Researcher: A lone arginine sits amid a run of acidic residues on our target, the Sesamum disease resistance RPP13-like protein 3, or possibly one domain of it. The binder is an antibody Fv.

Target: MGGIGKSTLPREVYNHVDVAARFECRAWAAVSREFNPKEIIKSLMLQLLDREEKREMLEIMEKSDLQNVKNMLHQQLQGKRYFIVLDDVWQEEAWESLTGAFPDEEAYIEM

Starting design: VH: QVQLKQSDAELVKPGASVKISCKASGYVFSIRSIHWVKQKPEQGLDWIGYIFIYNMKTKYNEKFKDKVTLTADKSSSTASMHLNSLTSEDSAVYFCKRTFFNRYYWGQGTTLTVSS VL: DILMTQSHKFMSTSVGDRVSITCKASQDVEDELAWYQQKPGRSPKVLIYSATNRQTGVPDRFTGSGSGTDFTLTISNVQSEDLTDYFCQQDESFPQTFGVGTKLELK

Here is the predicted structure of the unmutated complex.
């Protein structure tokens, strides 16, 4: 199946120079039907970390529960203009499981 | 805005020890690394090492591992570099720095002068 | 340790000219290469990250190119404020290492 518009269209917007100029950080997670909230938050966290920070945090997040990993992401985004894409989020239940990970500040969340 | 503010210039005698501090503001300090860099006049820069604030894990350039100790205090959002047994070779400007998603932040630098 | 070599410590140019500053890595660093500008008494300022990406707020006249071991910073239409120091840094492996710098001077 070529030409899947959902992921292609948001990716073009995500990579656009205007988004890079407006937002201090960006991250993209693909959300499958077998929704795994911890893996989604972990993926977003890793995109916001430097290479050495990724190495240190990978094992820590693996051993942490979902709430702790959500708190870590919340802290990284606090006070920042951020642009997050949650590709293929089809159900409100999936969004509810991510509650608390995203600060209520100057934010853009695309689903 | 993210800022890294370093302690003032130091004039110290050979053999002494010194602490150079780097206070972070504008972001959550606890899940970040702080890197340190040495610059001697008319010379290139040397990477000293980093401290990862979450678990206080450090990594040092081999050149500096017997000279430098990196620490941090989460409650004051301050990373510190301790230099021991100072000699004239330690006279330099020292920078703290970090990166956040393609943004590079450098402290203003701290000049250390080791003189008798 | 990965050695970063800038072959010219000094380069002379004129306002309006095009100049290219080179940096060679002793090992493959892929695209993990940054270019910095530093004015006397100031902190380094990043111009280029990941070998080719211009940092926000950096003028178009600064261009990074190369990958692997050979990298170039090109300054087109040199301005008087560009007559200062430039150095590269690799972040592929620890320790991070820097070129010794190239000072761009008025001819």
């Amino acid at each position: 199946m070529g030409g899947i518009g959902k992921s292609t269209l948001p990716r073009e917007v995500y990579n656009h120079v205007d988004v890079a100029a407006r937002f201090e950080c960006r991250a993209w997670a693909a959300v499958s039907r077998e929704f795994n909230p911890k893996e989604i938050i972990k993926s977003l966290m890793l995109q916001l970390l430097d290479r050495e920070e990724k190495r240190e945090m990978l094992e820590i997040m693996e051993k942490s529960d979902l709430q702790n990993v959500k708190n870590m992401l919340h802290q990284q985004l606090q006070g920042k203009r951020y642009f997050i894409v949650l590709d293929d989020v089809w159900q409100e239940e999936a969004w509810e499981s991510l509650t608390g990970a995203f600060p209520d500040e100057e934010a853009y969340i695309e689903m | 805005q993210v800022q890294l503010k370093q302690s003032d210039a130091e004039l110290v005698k050979p053999g002494a020890s010194v602490k150079i501090s780097c206070k972070a503001s504008g972001y959550v300090f606890s899940i970040r690394s702080i890197h340190w860099v040495k610059q001697k006049p008319e010379q290139g820069l040397d990477w000293i090492g980093y401290i990862f604030i979450y678990n206080m894990k450090t990594k040092y350039n081999e050149k500096f591992k017997d000279k430098v100790t990196l620490t941090a205090d989460k409650s004051s959002s301050t990373a510190s570099m301790h230099l021991n047994s100072l000699t004239s070779e330690d006279s330099a400007v020292y920078f703290c720095k970090r990166t956040f998603f393609n943004r590079y932040y450098w402290g203003q630098g701290t000049t250390l002068t080791v003189s008798s | 340790d990965i050695l970063m070599t800038q072959s010219h410590k000094f380069m002379s140019t004129s306002v309006g000219d095009r100049v290219s500053i080179t940096c060679k890595a002793s090992q493959d660093v892929e695209d993990e290469l940054a270019w910095y500008q530093q004015k006397p008494g100031r902190s380094p300022k990043v111009l280029i990250y990941s070998a080719t990406n211009r940092q926000t707020g950096v003028p178009d006249r600064f261009t990074g190119s190369g990958s692997g071991t050979d990298f170039t910073l090109t300054i087109s239409n040199v301005q008087s404020e560009d007559l200062t120091d430039y150095f590269c840094q690799q972040d592929e492996s620890f320790p991070q290492t820097f070129g010794v710098g190239t000072k761009l001077e008025l001819k």

Modeller: Every structure and outcome here is computed, and none is measured. Numbering is sequential along each chain. Antibody residues carry HC or LC, for heavy or light chain; unmarked residues are the target's.

Researcher: What does HC R32F+F100N do?

Modeller: Predicted affinity decreases sharply, and no reliable pose emerges. In the baseline, HC Arg32 forms a salt bridge with Glu53 and hydrogen-bonds to Gln76 and the Leu48 backbone, while HC Phe100 rests against Cys25. Either swap could be responsible.

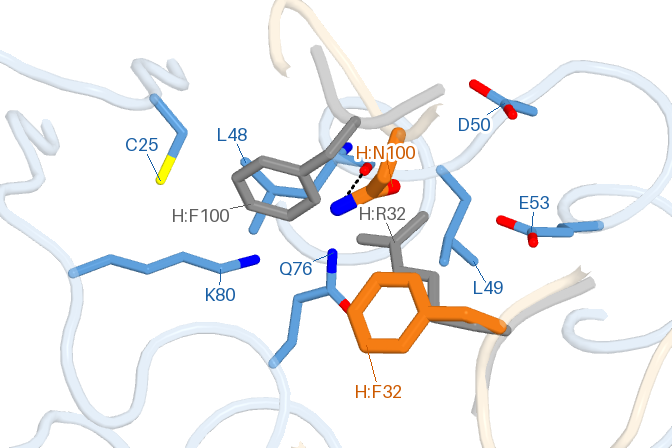
HC R32F+F100N near Cys25, Leu48, Glu53 and Gln76, with old side chains gray, new ones orange and target residues blue. Only one of the repeated predictions is pictured each time, with dashes for its possible hydrogen bonds; a bond that most other predictions lack is treated as absent in the text.

Researcher: And HC G26T+F52Y?

Modeller: It is a far poorer predicted binder, with an uncertain placement. The HC Gly26 backbone bonds to Lys80, and HC Phe52 in CDR-H2 lies against helical Glu53, Glu56 and Met57. Threonine may restrict the loop, or tyrosine's hydroxyl may crowd the helix.

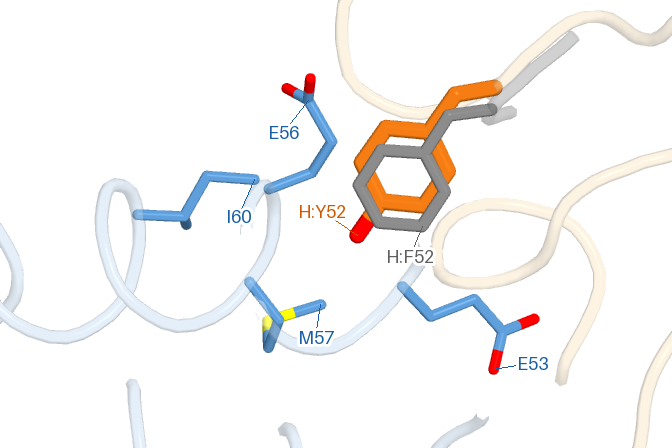
HC F52Y beside Glu53, Glu56 and Met57.

Researcher: How about HC S30P+Y50K?

Modeller: The modelled interaction gets much weaker, leaving no trustworthy pose. HC Ser30 only grazes Gln75, but proline could distort CDR-H1. Lysine might seem suited to Glu52, yet it removes the HC Tyr50 ring that leans on it.

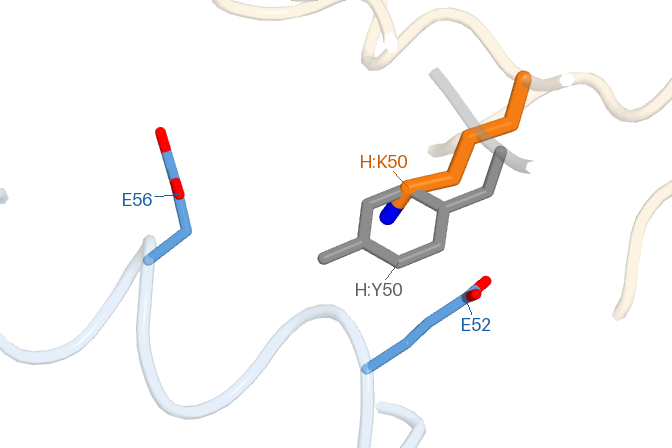
HC Y50K near Glu52 and Glu56.

Researcher: What happens with HC S33V+F100Q?

Modeller: Predicted affinity is essentially unchanged, so the baseline stays. HC Val33 trades serine's side-chain hydrogen bonds to Glu52 and Glu53 for packing, keeping the backbone bond to Glu53. HC Gln100 leaves Cys25, and HC Arg32 loses its links to Leu48 and Glu53. The contacts don't explain why this costs so little.

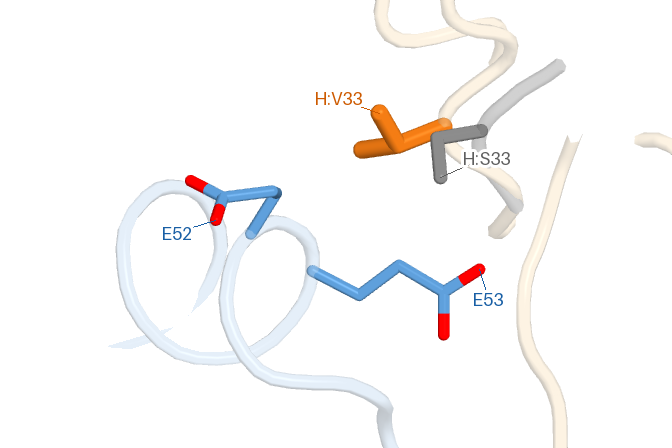
HC S33V beside Glu52 and Glu53.

Researcher: And HC F52M+LC E32Q?

Modeller: This is computed to be strongly unfavorable, and the complex is poorly defined. Flexible methionine replaces the flat ring against Glu53, Glu56 and Met57, while LC Glu32, at the fringe of Arg51, loses its complementary charge.

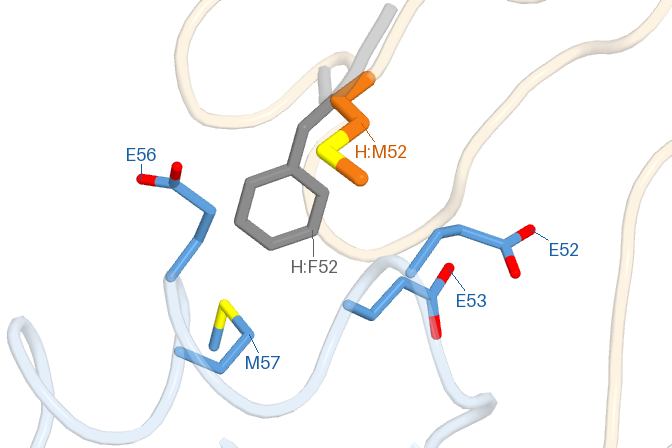
HC F52M near Glu53, Glu56 and Met57.

Researcher: What about HC F52H+T99I+F100Y?

Modeller: The variant is predicted to bind far more weakly, with no dependable pose. Histidine makes HC position 52 smaller and more polar. In CDR-H3, isoleucine enlarges HC Thr99 beside Asp50, and tyrosine adds a hydroxyl to the ring on Cys25. Their effects can't be separated.

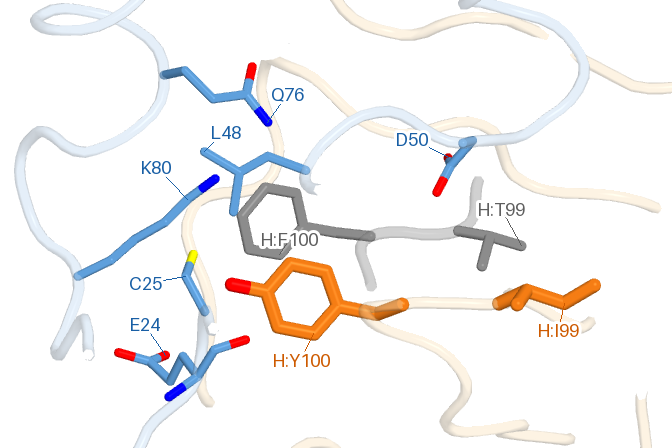
HC T99I+F100Y near Cys25, Asp50 and Lys80.

Researcher: And HC F52M+LC F94S?

Modeller: Again predicted affinity decreases steeply and the placement is unresolved. Serine removes the LC Phe94 ring from Glu52. The recurrence of HC F52M casts suspicion on it without isolating it.

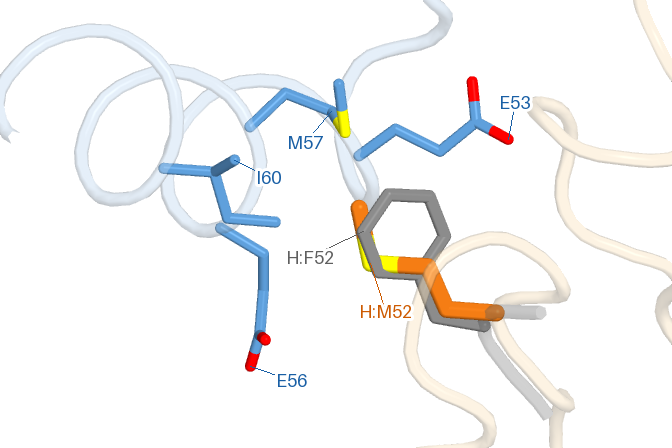
HC F52M beside Glu53, Glu56, Met57 and Ile60.

Researcher: What comes of HC I31R+N55S?

Modeller: A much poorer predicted binder, lacking a credible pose. HC Ile31 nestles against Met57, Met72 and Gln76, a largely greasy patch that probably resists a charge. HC Asn55 only brushes Glu56 and Ile60.

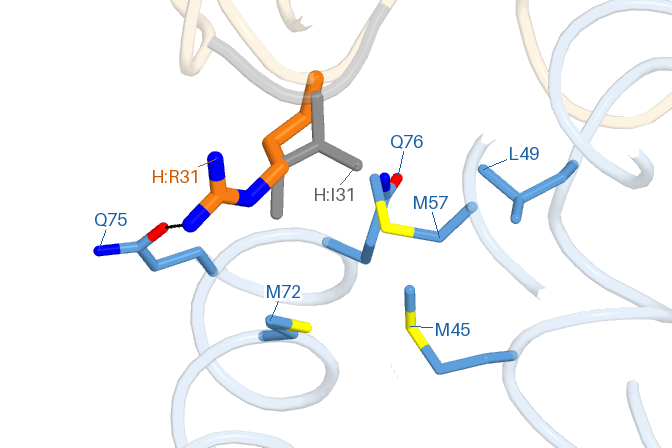
HC I31R among Met45, Met57, Met72 and Gln76.

Researcher: And HC I31F+S33V?

Modeller: The modelled interaction holds roughly level, and neither swap is kept. HC Phe31 retains Met57 and Met72 and reaches Met45 and Gln75, while HC Val33 again packs on Glu52 and Glu53. However, HC Val28 loses Gln75, HC Tyr54 loses Met72, and HC Arg32 loses its Gln76 bond, perhaps offsetting any gain.

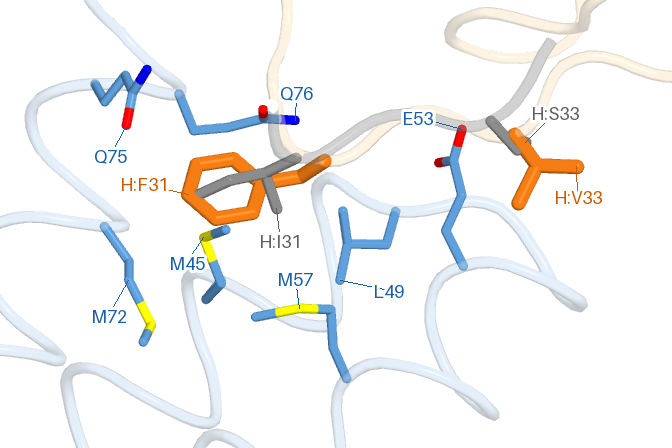
HC I31F+S33V near Met45, Glu53, Met57 and Met72.

Researcher: What does HC S30E+K57N give?

Modeller: Predicted affinity increases, making this the baseline. HC Asn57 replaces lysine's salt bridge to Glu56 with a hydrogen bond, HC Asn55 gains a bond to the same glutamate, and HC Ser33 now packs on Glu52. Short amides may suit this acid better than a long, mobile lysine. HC Glu30 only skims Gln75, though it could contribute.

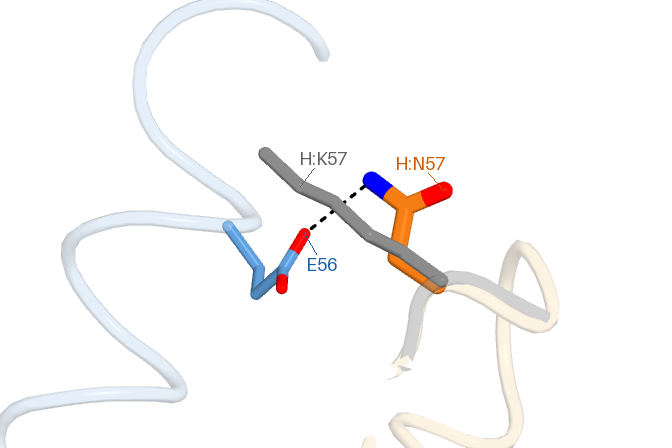
HC K57N beside Glu56.

Researcher: And HC R32Q+F101Y+R103I?

Modeller: It is a better predicted binder, and all three swaps carry forward. HC Tyr101 keeps phenylalanine's packing on Cys25, Arg26 and Leu48, adding contact with Glu24 and a backbone-to-backbone hydrogen bond with Leu48. HC Ile103 lies against Glu24, as arginine did. HC Gln32 gives up arginine's polar links, so those appear dispensable here. HC Ser33 gains a bond to Asp50, while it and HC His35 lose theirs to Glu52. Better seating of CDR-H3 may outweigh the losses.

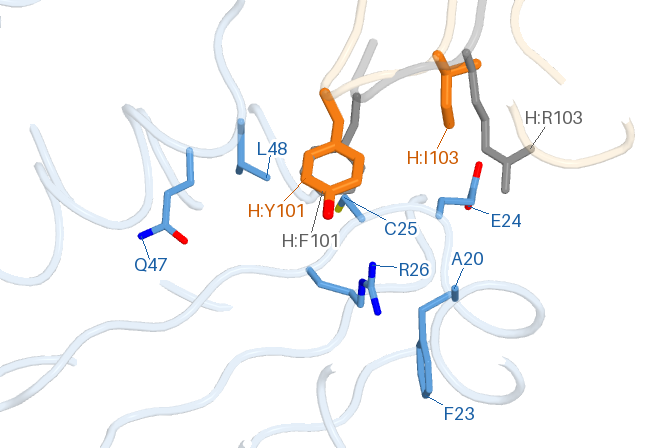
HC F101Y+R103I near Glu24, Cys25, Arg26 and Leu48.

Researcher: How does HC E30L+LC F94L fare?

Modeller: The modelled interaction gets stronger, and the baseline takes both swaps. HC Leu30 drops a hydrogen bond that glutamate makes to Gln75 in the preceding baseline, and LC Leu94 covers Glu52 as phenylalanine did. HC Asn57 regains packing on Glu56, but HC Ser33 loses Asp50 and HC His35 leaves Glu52. These contacts offer no clear reason for the gain.

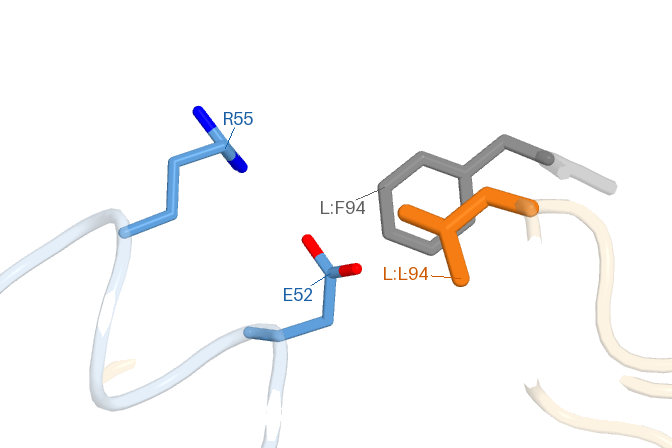
LC F94L near Glu52 and Arg55.

Researcher: And HC Y50N+F52W?

Modeller: The pair is computed to be highly unfavorable, with no convincing pose. HC Tyr50 packs on Glu52 and now also hydrogen-bonds to Glu56; asparagine is probably too short to do both. Tryptophan may be too bulky against the helix.

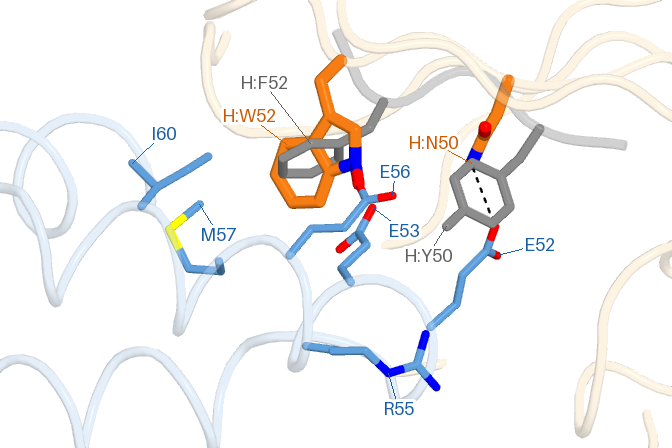
HC Y50N+F52W near Glu52, Glu53, Glu56 and Met57.

Researcher: What about HC F52W+Y101F?

Modeller: It is predicted to bind much more weakly, and its placement is doubtful. HC Phe101 already packed on Cys25 and Arg26 in earlier baselines, so tryptophan displacing the HC Phe52 fit is the likelier cause.

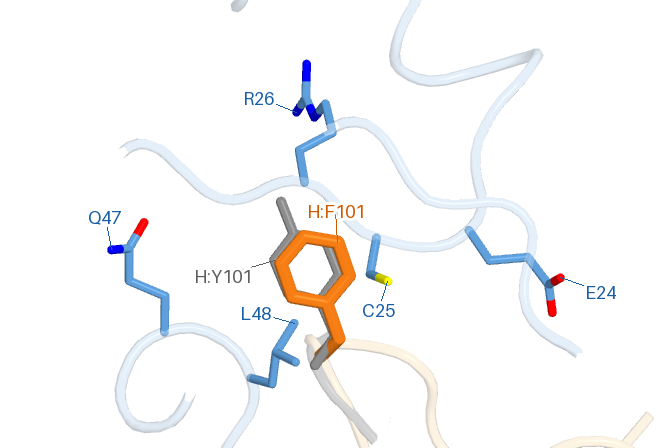
HC Y101F near Cys25, Arg26 and Leu48, with the variant laid onto the earlier design's pose.

Researcher: And HC S33N+Y50F+LC L94I?

Modeller: Predicted affinity decreases greatly. HC Asn33 loses serine's side-chain bond to Glu53, and HC Phe50 lacks the hydroxyl that reaches Glu56. LC Ile94 still touches Glu52. Elsewhere, HC Phe52 slips off Glu53, HC Asn57 stops packing on Glu56, and the LC Asp91 backbone releases Arg51, suggesting a broadly loosened fit.

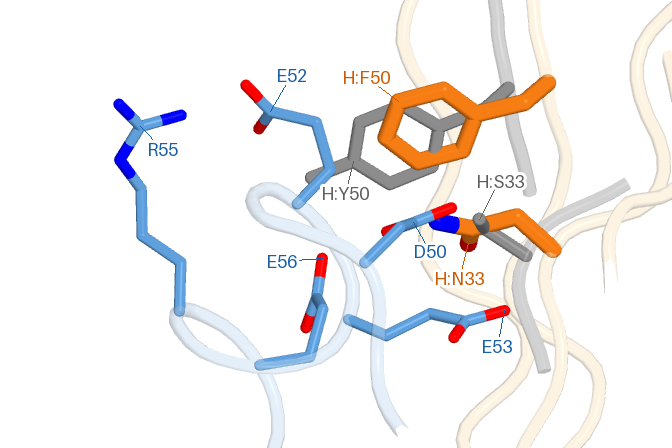
HC S33N+Y50F near Glu52, Glu53 and Glu56.

Researcher: What does HC S33G+F100Y do?

Modeller: The modelled interaction gets weaker, so the baseline stands. HC Gly33 keeps only the backbone bond to Glu53, and HC Tyr101 loses its packing on Leu48. HC Tyr100 preserves packing on Cys25, Gln76 and Lys80 and adds a bond to the Gln76 backbone. That gain, with new links including HC Lys59 to Glu52, apparently fails to compensate.

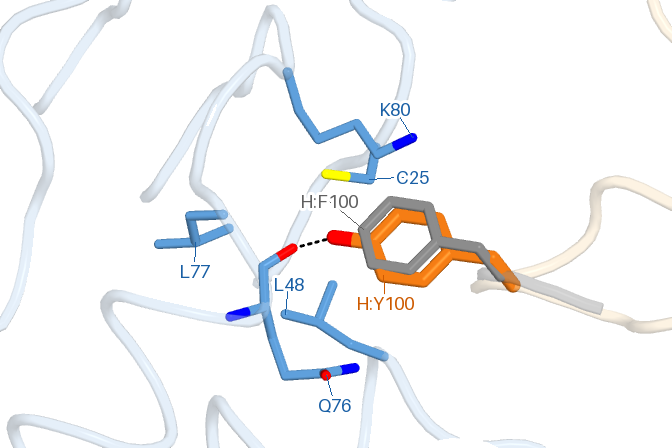
HC F100Y near Cys25, Gln76 and Lys80.

Researcher: Which design is best overall?

Modeller: The one carrying HC S30L+R32Q+K57N+F101Y+R103I+LC F94L. It is a far better predicted binder than the start, with a confidently modelled interface.

Final design: VH: QVQLKQSDAELVKPGASVKISCKASGYVFLIQSIHWVKQKPEQGLDWIGYIFIYNMNTKYNEKFKDKVTLTADKSSSTASMHLNSLTSEDSAVYFCKRTFYNIYYWGQGTTLTVSS VL: DILMTQSHKFMSTSVGDRVSITCKASQDVEDELAWYQQKPGRSPKVLIYSATNRQTGVPDRFTGSGSGTDFTLTISNVQSEDLTDYFCQQDESLPQTFGVGTKLELK

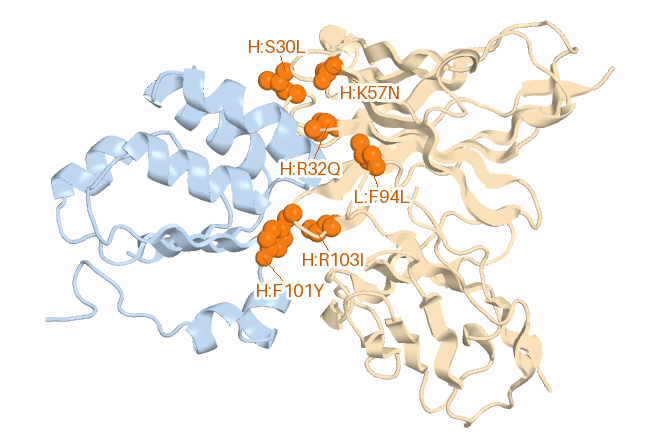
The whole final complex, target pale blue and binder pale orange, with side chains that differ from the start as orange spheres.

Researcher: What does this target want from a binder?

Modeller: The predictions favor rings and neutral hydrogen-bond donors along the acidic helix: HC Phe52 against Glu53, Glu56 and Met57, HC Ser33 at Glu53, and HC Tyr50 and HC Asn57 at Glu56, with LC Leu94 covering Glu52. The patch around Met45, Met57 and Met72 suits a hydrophobe at HC position 31, with HC Tyr54 alongside. HC Phe100, HC Tyr101 and HC Ile103 cover the region of Glu24, Cys25 and Arg26, while LC Glu32 and LC Glu92 pair with Arg51.

The predictions argue against replacing HC Phe52 or HC Tyr50, putting a charge at HC position 31, or assuming that every target acid needs a positive partner. Since swaps always come in groups, these preferences remain inferences.